# Side-chain choices for a minibinder against a Bacteroidota response regulator

The site on this Bacteroidota response regulator posed a problem of mixed chemistry. Exposed hydrophobic side chains lay beside polar loops and charged helical surfaces, so a binder had to cover nonpolar surface while accommodating groups that normally interact with water.

Target sequence: MKKIDLLCVIDDDPIYTFLIKRIIDEAEVSLKSIFFKNGREALNYFTEHKDNSEKLPQLVLVDINMPILDGWQFMDGFATLATSFRNNIAVYISSSSTDEDDFQRASETPHVLELIPKPISSERLRELVVKLES

Starting minibinder, 72 residues: ENETKEQRRDMIRQLRKIIRRVERDRARLRRKLRRAEEAGAPRRVIEKLRDEVRQATLVLEILRRYIEELKQ

Predicted structure:
């Protein structure tokens, strides 16, 4: 299986950050990973590197519930930048809840591919990377 | 040292909270799957529910392994 160059995780929870780092390692899906603890830091990064595709991730996992700038607010800012990116960036929303309202909102949010319950398995993460090829 | 041991115990406690949540989610998914099977739901719906149960099971196995690693 081919690895993507860069996977991005946006999540303020140190416990989930501990987990997802190990899950990413076991999945062997990316050469590098970047982590942000809130949506503002992530948006600043995407804004700074919007013209440099080598610095931008192919896959983003963003948490809904974050301080400062939550996942939905991150997606609002991301949407304004999306026309500037030269390559497709796959964005999935991560949630600790399987609330129907969150699933419906994710389906209505531009640029979000799917809501995925946390924690994500290594197998599911590999499946997401495979989808990037299609 | 004492902080590192306390940090490890706190991590284990938090991972156990996650395990309990995932177990509850899996139980709900198993009930939803059973009801879908009894109602004769489309094959696609049943297969998706089975996959969600399997994914939850895989997550539980990983979480339990990480707890054991932290105890060592």
């Amino acid at each position: 299986m081919k690895k993507i160059d860069l996977l991005c995780v946006i999540d303020d929870d140190p416990i989930y950050t501990f987990l997802i780092k190990r899950i990413i390692d076991e999945a062997e899906v990316s050469l590098k990973s970047i982590f942000f603890k809130n949506g503002r830091e992530a948006l600043n990064y995407f804004t700074e590197h919007k013209d440099n595709s080598e610095k931008l991730p192919q896959l983003v996992l963003v948490d809904i519930n974050m301080p400062i700038l939550d996942g939905w607010q991150f997606m609002d800012g991301f949407a304004t930048l999306a026309t500037s990116f030269r390559n497709n960036i796959a964005v999935y929303i991560s949630s600790s809840s399987t609330d129907e309202d969150d699933f419906q909102r994710a389906s209505e949010t531009p640029h979000v591919l799917e809501l995925i319950p946390k924690p994500i398995s290594s197998e599911r993460l590999r499946e997401l990377v495979v989808k990037l090829e299609s | 040292e004492n902080e590192t041991k306390e940090q490890r115990r706190d991590m284990i406690r938090q991972l156990r909270k996650i395990i309990r949540r995932v177990e509850r989610d899996r139980a709900r998914l198993r009930r939803k799957l059973r009801r879908a099977e009894e109602a004769g739901a489309p094959r696609r719906v049943i297969e998706k529910l089975r996959d969600e149960v399997r994914q939850a099971t895989l997550v539980l196995e990983i979480l339990r392994r990480y707890i054991e690693e932290l105890k060592q």

Target residues I15, F18, L19, I23 and P119 formed the nonpolar part of the site, with R22, E26, E123, R124 and E127 supplying nearby charges. The binder faced them with two helices. Each trial made one substitution in the working design, meaning the best variant up to that point, and was compared with it. Every structure and every effect on binding described here came from a computational model, and none was measured.

## Trial 1: V59M

Binder V59, on the second helix, rested against target P119 and S121. The V59M variant looked like a worse binder in the prediction, and valine was retained. The model gave no reliable placement for the variant, so its contacts could not explain the result. Methionine may have been too long for a position so close to the target loop.

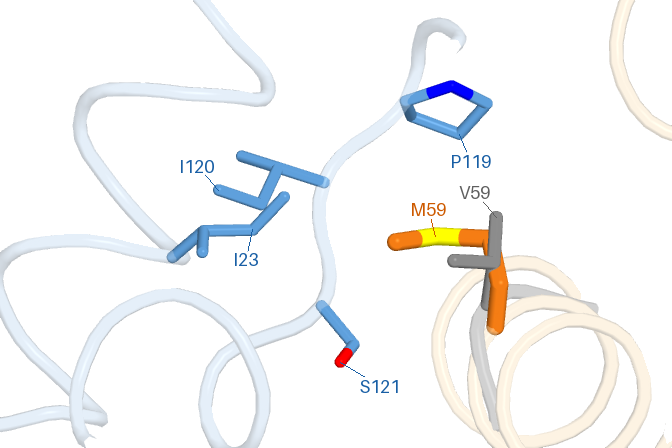
V59M near target I23, P119, I120 and S121, with the old side chain in gray, the new one in orange and target residues in blue. In every panel, a dashed line is a polar contact in that particular model; the discussion ignores those that don't recur across predictions.

## Trial 2: I62F

Binder I62, also on the second helix, only grazed target S122. Substituting phenylalanine pushed predicted binding sharply upward, and I62F entered the working design.

The ring lay against target L19, R22, I23 and E26. It probably filled space that isoleucine had left open, covering both hydrophobic residues and the carbon stems of charged ones. A hydrogen bond between binder Y66 and target E26 disappeared, evidently an affordable loss.

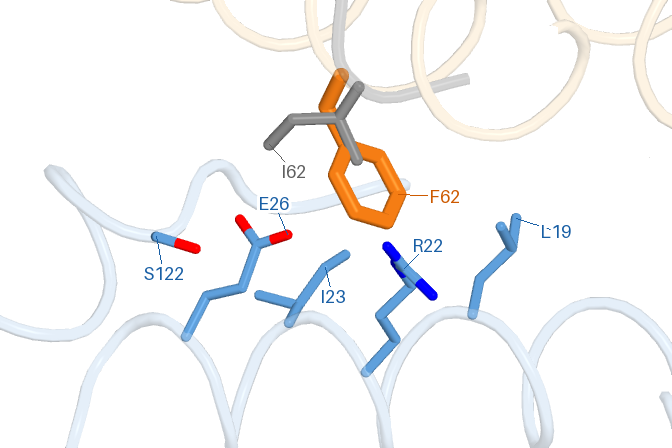
I62F with target L19, R22, I23, E26 and S122.

## Trial 3: F62R

Arginine next replaced binder F62, which had been touching target L19, R22, I23 and E26. The computed verdict was a severely impaired binder, so phenylalanine stayed. No trustworthy bound arrangement emerged. Although arginine could in principle pair with target E26, placing its charge beside target R22 and over nonpolar surface was probably costly.

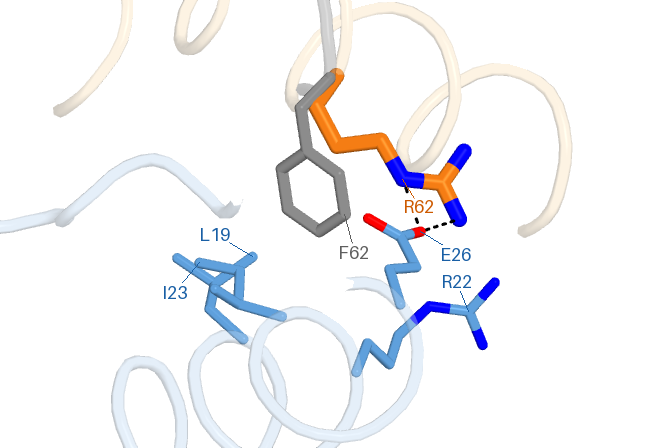
F62R with target L19, R22, I23 and E26.

## Trial 4: E3F

E3, in the binder's N-terminal loop, had no lasting contact with the target. Calculations indicated that E3F favored complex formation, and it was carried forward. The new ring met target F18, while binder F62 lost touch with target E26. The likely benefit was extra cover for an exposed aromatic side chain, a role for which glutamate is poorly suited.

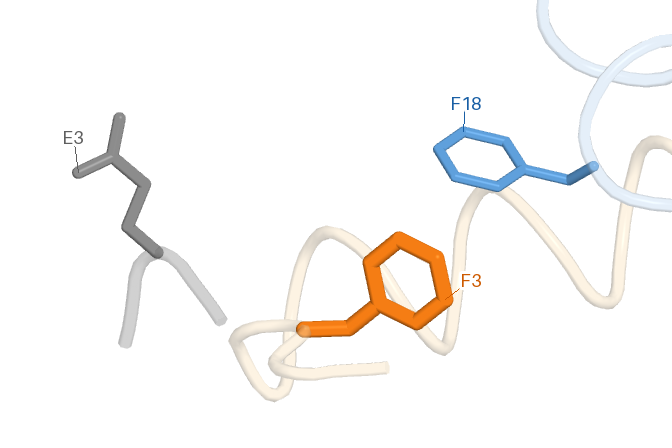
E3F beside target F18, with the old binder laid onto the new pose.

## Trial 5: E69L

Binder E69, near the end of the second helix, formed a salt bridge with target R22. When E69L was introduced, modelled binding declined steeply, and the substitution was dropped.

Leucine merely brushed the arginine, suggesting that the charge pair had mattered. Binder F62 regained target E26, and binder D51 no longer sat close to the like charge of target E127, but these shifts did not compensate.

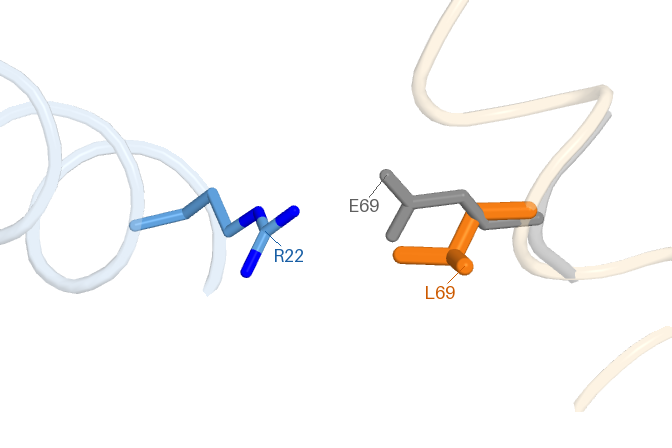
E69L beside target R22.

## Trial 6: E1K

The binder's first residue, E1, had no consistent partner on the target. The charge-reversed E1K variant looked like a much worse binder in the model and was set aside. Lysine found no consistent partner either, so the contacts left this loss unexplained.

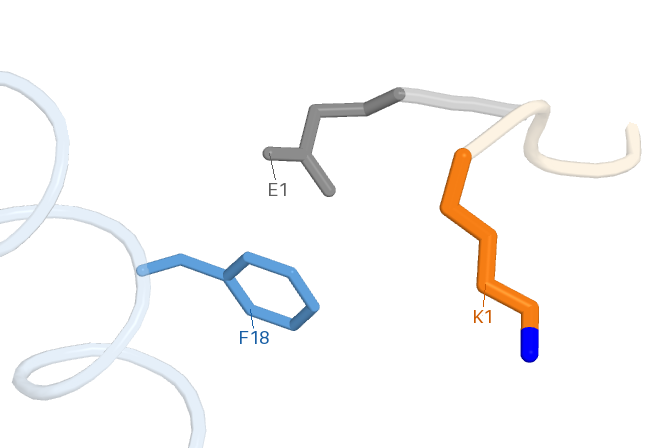
E1K shown with target F18.

## Trial 7: R28T

Binder R28, on the first helix, made a hydrogen bond to T98 in a target loop. In essence, R28T moved predicted binding neither up nor down, and the working design kept arginine. The shorter threonine made no sustained target contact. The lost bond was probably worth little, as is common for exposed polar groups that water can satisfy equally well.

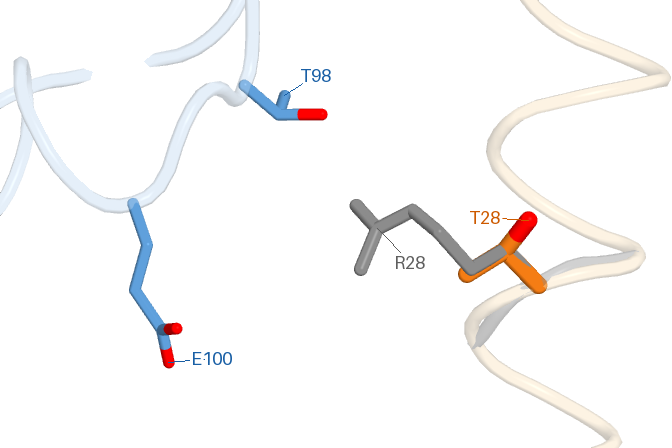
R28T with target T98 and E100.

## Trial 8: Y66W

Tryptophan replaced binder Y66, which lay on the second helix against target L19 and R22. The model judged the binder impaired, and Y66W was not adopted.

The larger ring kept both contacts and added target F18, and binder F62 again reached target E26. However, binder M11 came away from target I15. The extra bulk may have disturbed neighboring packing by more than the added contact was worth.

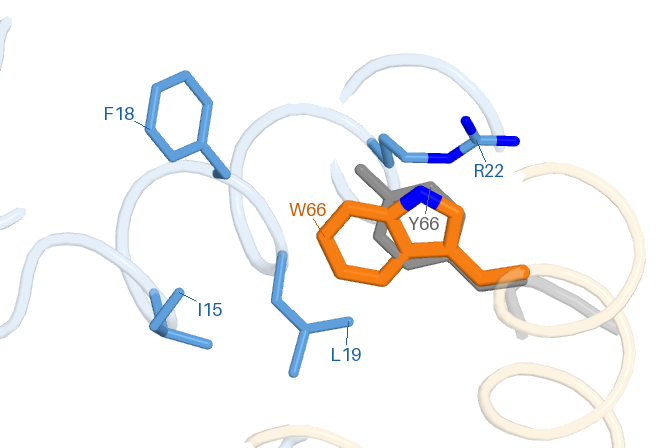
Y66W with target I15, F18, L19 and R22.

## Trial 9: I18F

Binder I18, on the first helix, sat against target P119. Calculations indicated that I18F strongly disfavored complex formation, so isoleucine remained.

Phenylalanine touched target Y16 as well as P119. Elsewhere, binder F62 recovered target E26, and binder D51 drew away from target E127. These apparently helpful changes did not explain the loss, although a rigid ring may have fitted awkwardly into space suited to isoleucine.

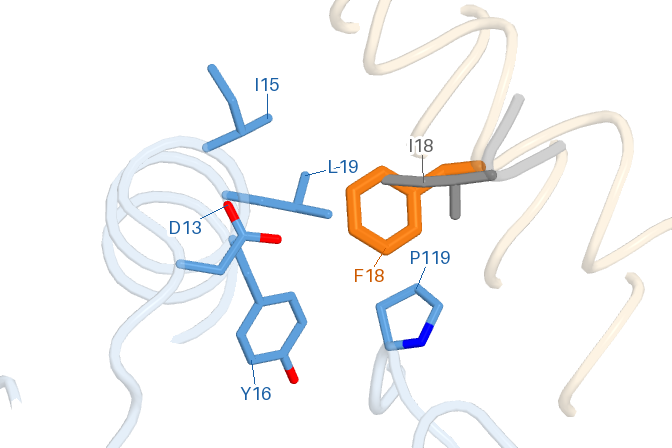
I18F with target D13, I15, Y16, L19 and P119.

## Trial 10: R21A

Binder R21, on the first helix, leaned on target S96 and hydrogen-bonded to the backbone of target K118. With R21A in place, predicted binding fell heavily, and arginine was kept.

Alanine maintained neither interaction, while binder F62 and D51 shifted as in the preceding trial. Arginine probably anchored this helix to the target loops, using a reach and hydrogen-bonding ability that a methyl group lacks.

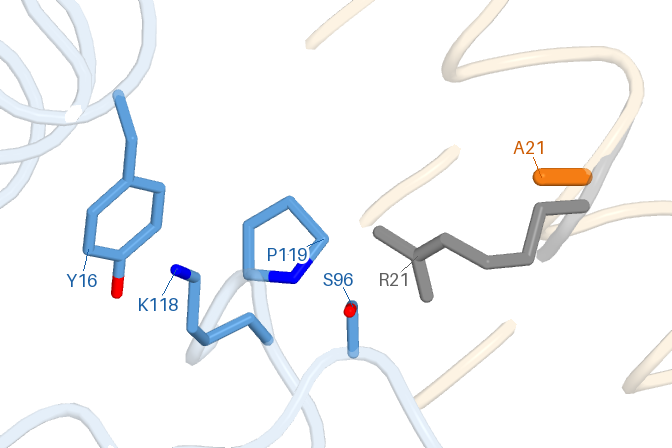
R21A with target Y16, S96, K118 and P119.

## Trial 11: E1I

Binder E1, still without a stable target contact, was changed to isoleucine. The E1I variant was predicted to be a far worse binder and was discarded.

Isoleucine did settle against target F18, so the contacts again offered no explanation. Since both a positive and a nonpolar replacement fared badly, the glutamate's negative charge may have been useful, perhaps through attraction to target R22.

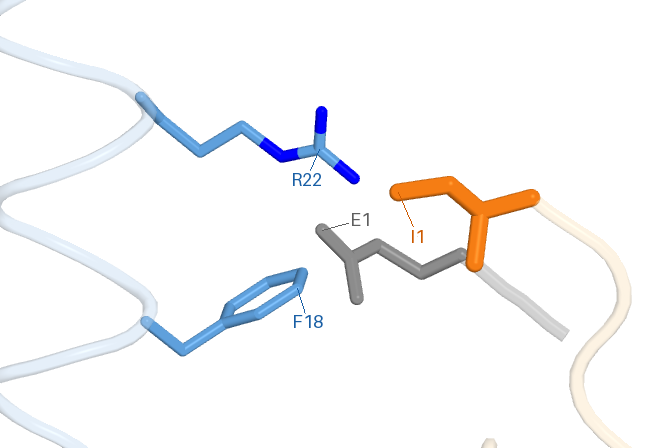
E1I with target F18 and R22.

## Trial 12: I18T

Threonine took the place of binder I18, the first-helix residue resting on target P119. The substitution pushed computed binding downward and was not kept. Threonine scarcely reached the proline, although binder F62 regained target E26. It shares isoleucine's branching but is smaller and polar, so it probably supplied too little hydrophobic surface.

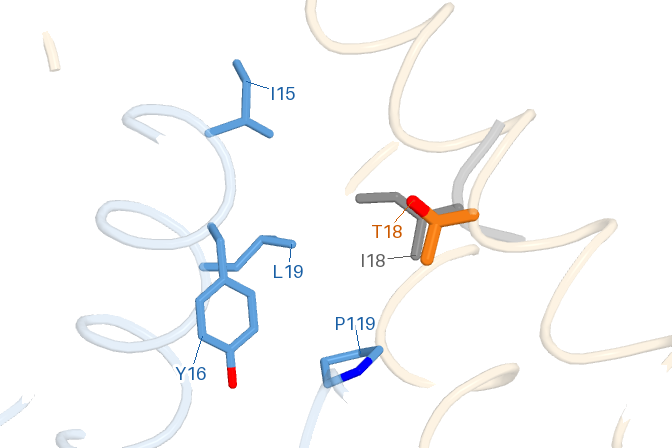
I18T with target I15, Y16, L19 and P119.

## Trial 13: I18W

The same partner of target P119, binder I18, was then changed to tryptophan. The predicted verdict was an impaired binder, leaving the working design unchanged.

Tryptophan contacted target Y16 and L19 instead of P119. Binder M11 lost target I15, while binder F62 picked up target E26. Together, the substitutions at position 18 suggested that a medium-sized aliphatic side chain fitted better than a ring or a small polar group.

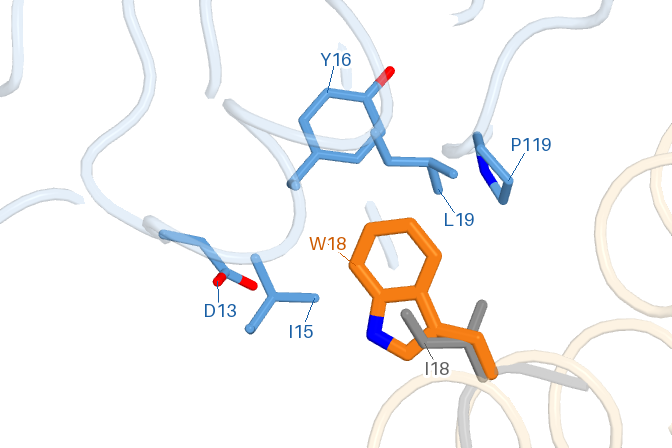
I18W with target D13, I15, Y16, L19 and P119.

## Trial 14: L15I

Binder L15, on the first helix, was in contact with target L19. Calculations indicated that L15I favored complex formation, and it joined the working design.

Isoleucine kept the same partner, and binder F62 regained target E26. That contact had also returned in several poorer variants, so it was unlikely to be the whole explanation. Moving the side-chain branch nearer the backbone may have given a closer fit.

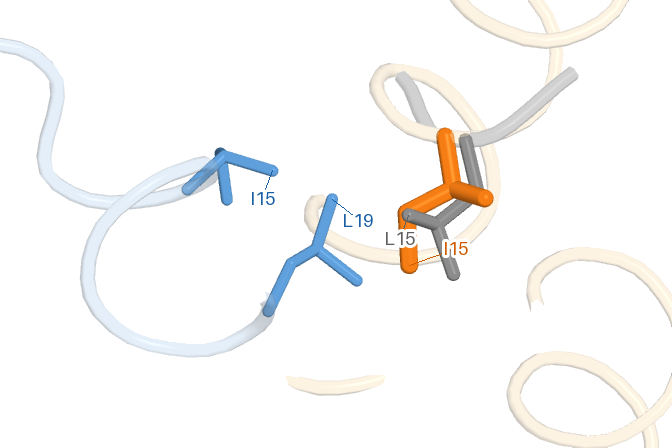
Binder substitution L15I with the target's I15 and L19.

## Trial 15: Y66V

In the updated working design, binder Y66 on the second helix rested on target L19. When Y66V was introduced, modelled binding improved, and valine was carried forward.

Valine touched both F18 and L19 of the target, although a salt bridge between binder K32 and target E100 was lost. Tryptophan had also reached target F18 and fared worse, so compactness probably mattered more than that contact alone.

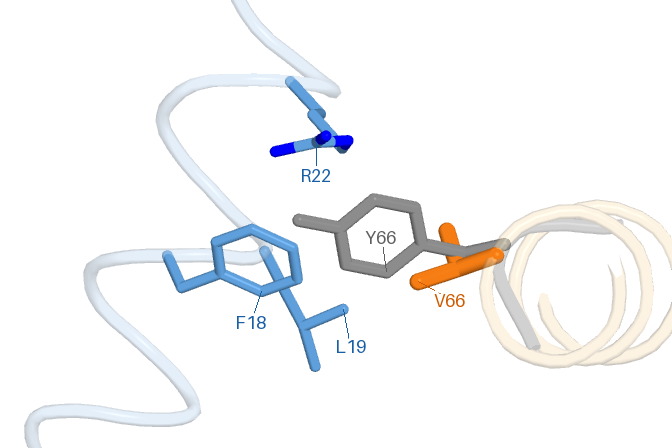
Y66V with target F18, L19 and R22.

## Trial 16: R54N

Binder R54, on the second helix, formed a salt bridge with target E123. The R54N variant looked neither better nor worse in the prediction, and arginine stayed. Asparagine made only glancing contact with the glutamate, suggesting that this bridge contributed little, perhaps because water competed for both charges.

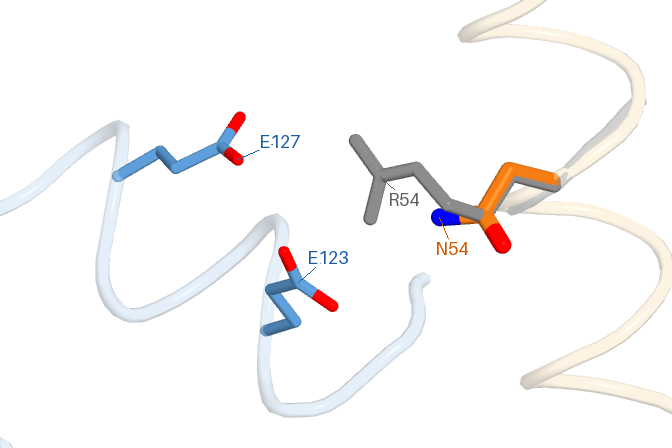
R54N with target E123 and E127.

## The design with E3F, L15I, I62F and Y66V

The best design overall was the one produced in trial 15: ENFTKEQRRDMIRQIRKIIRRVERDRARLRRKLRRAEEAGAPRRVIEKLRDEVRQATLVLEFLRRVIEELKQ

It was predicted to bind far better than the starting design, and its interface was modelled with confidence. In this model, binder E1 joined E69 in forming salt bridges with target R22, a possible reason for the sensitivity of position 1.

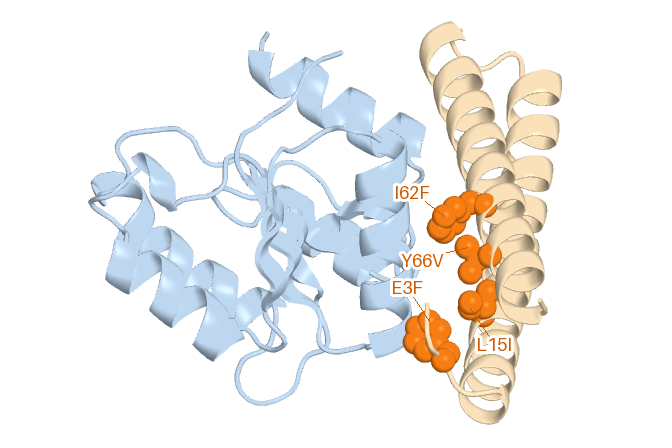
The whole final complex, with the target in pale blue, the binder in pale orange and side chains that differ from the start as orange spheres.

## What this target wants from a binder

The predictions favored a closely fitted hydrophobic center. Phenylalanine at binder position 62, against target L19, R22, I23 and E26, gave the largest gain, and another at position 3 covered target F18. Elsewhere, compact branched side chains were preferred: isoleucine at binder positions 15 and 18, and valine at 59 and 66. Binder M11 and L63 also lined this surface but were not varied.

Around that center, the predictions favored arginine at binder position 21 for the target K118 backbone, and glutamate at positions 69 and 1 near target R22. Binder positions 28 and 54 each tolerated a shorter, neutral polar residue.

The choices to avoid, by the same predictions, were arginine at binder position 62, methionine at 59, tryptophan at 66, aromatic or small polar residues at 18, and loss of the original charges at 1, 21 and 69. Several poorer variants touched more of the target than the working design did, so fit appeared to matter more than added contact.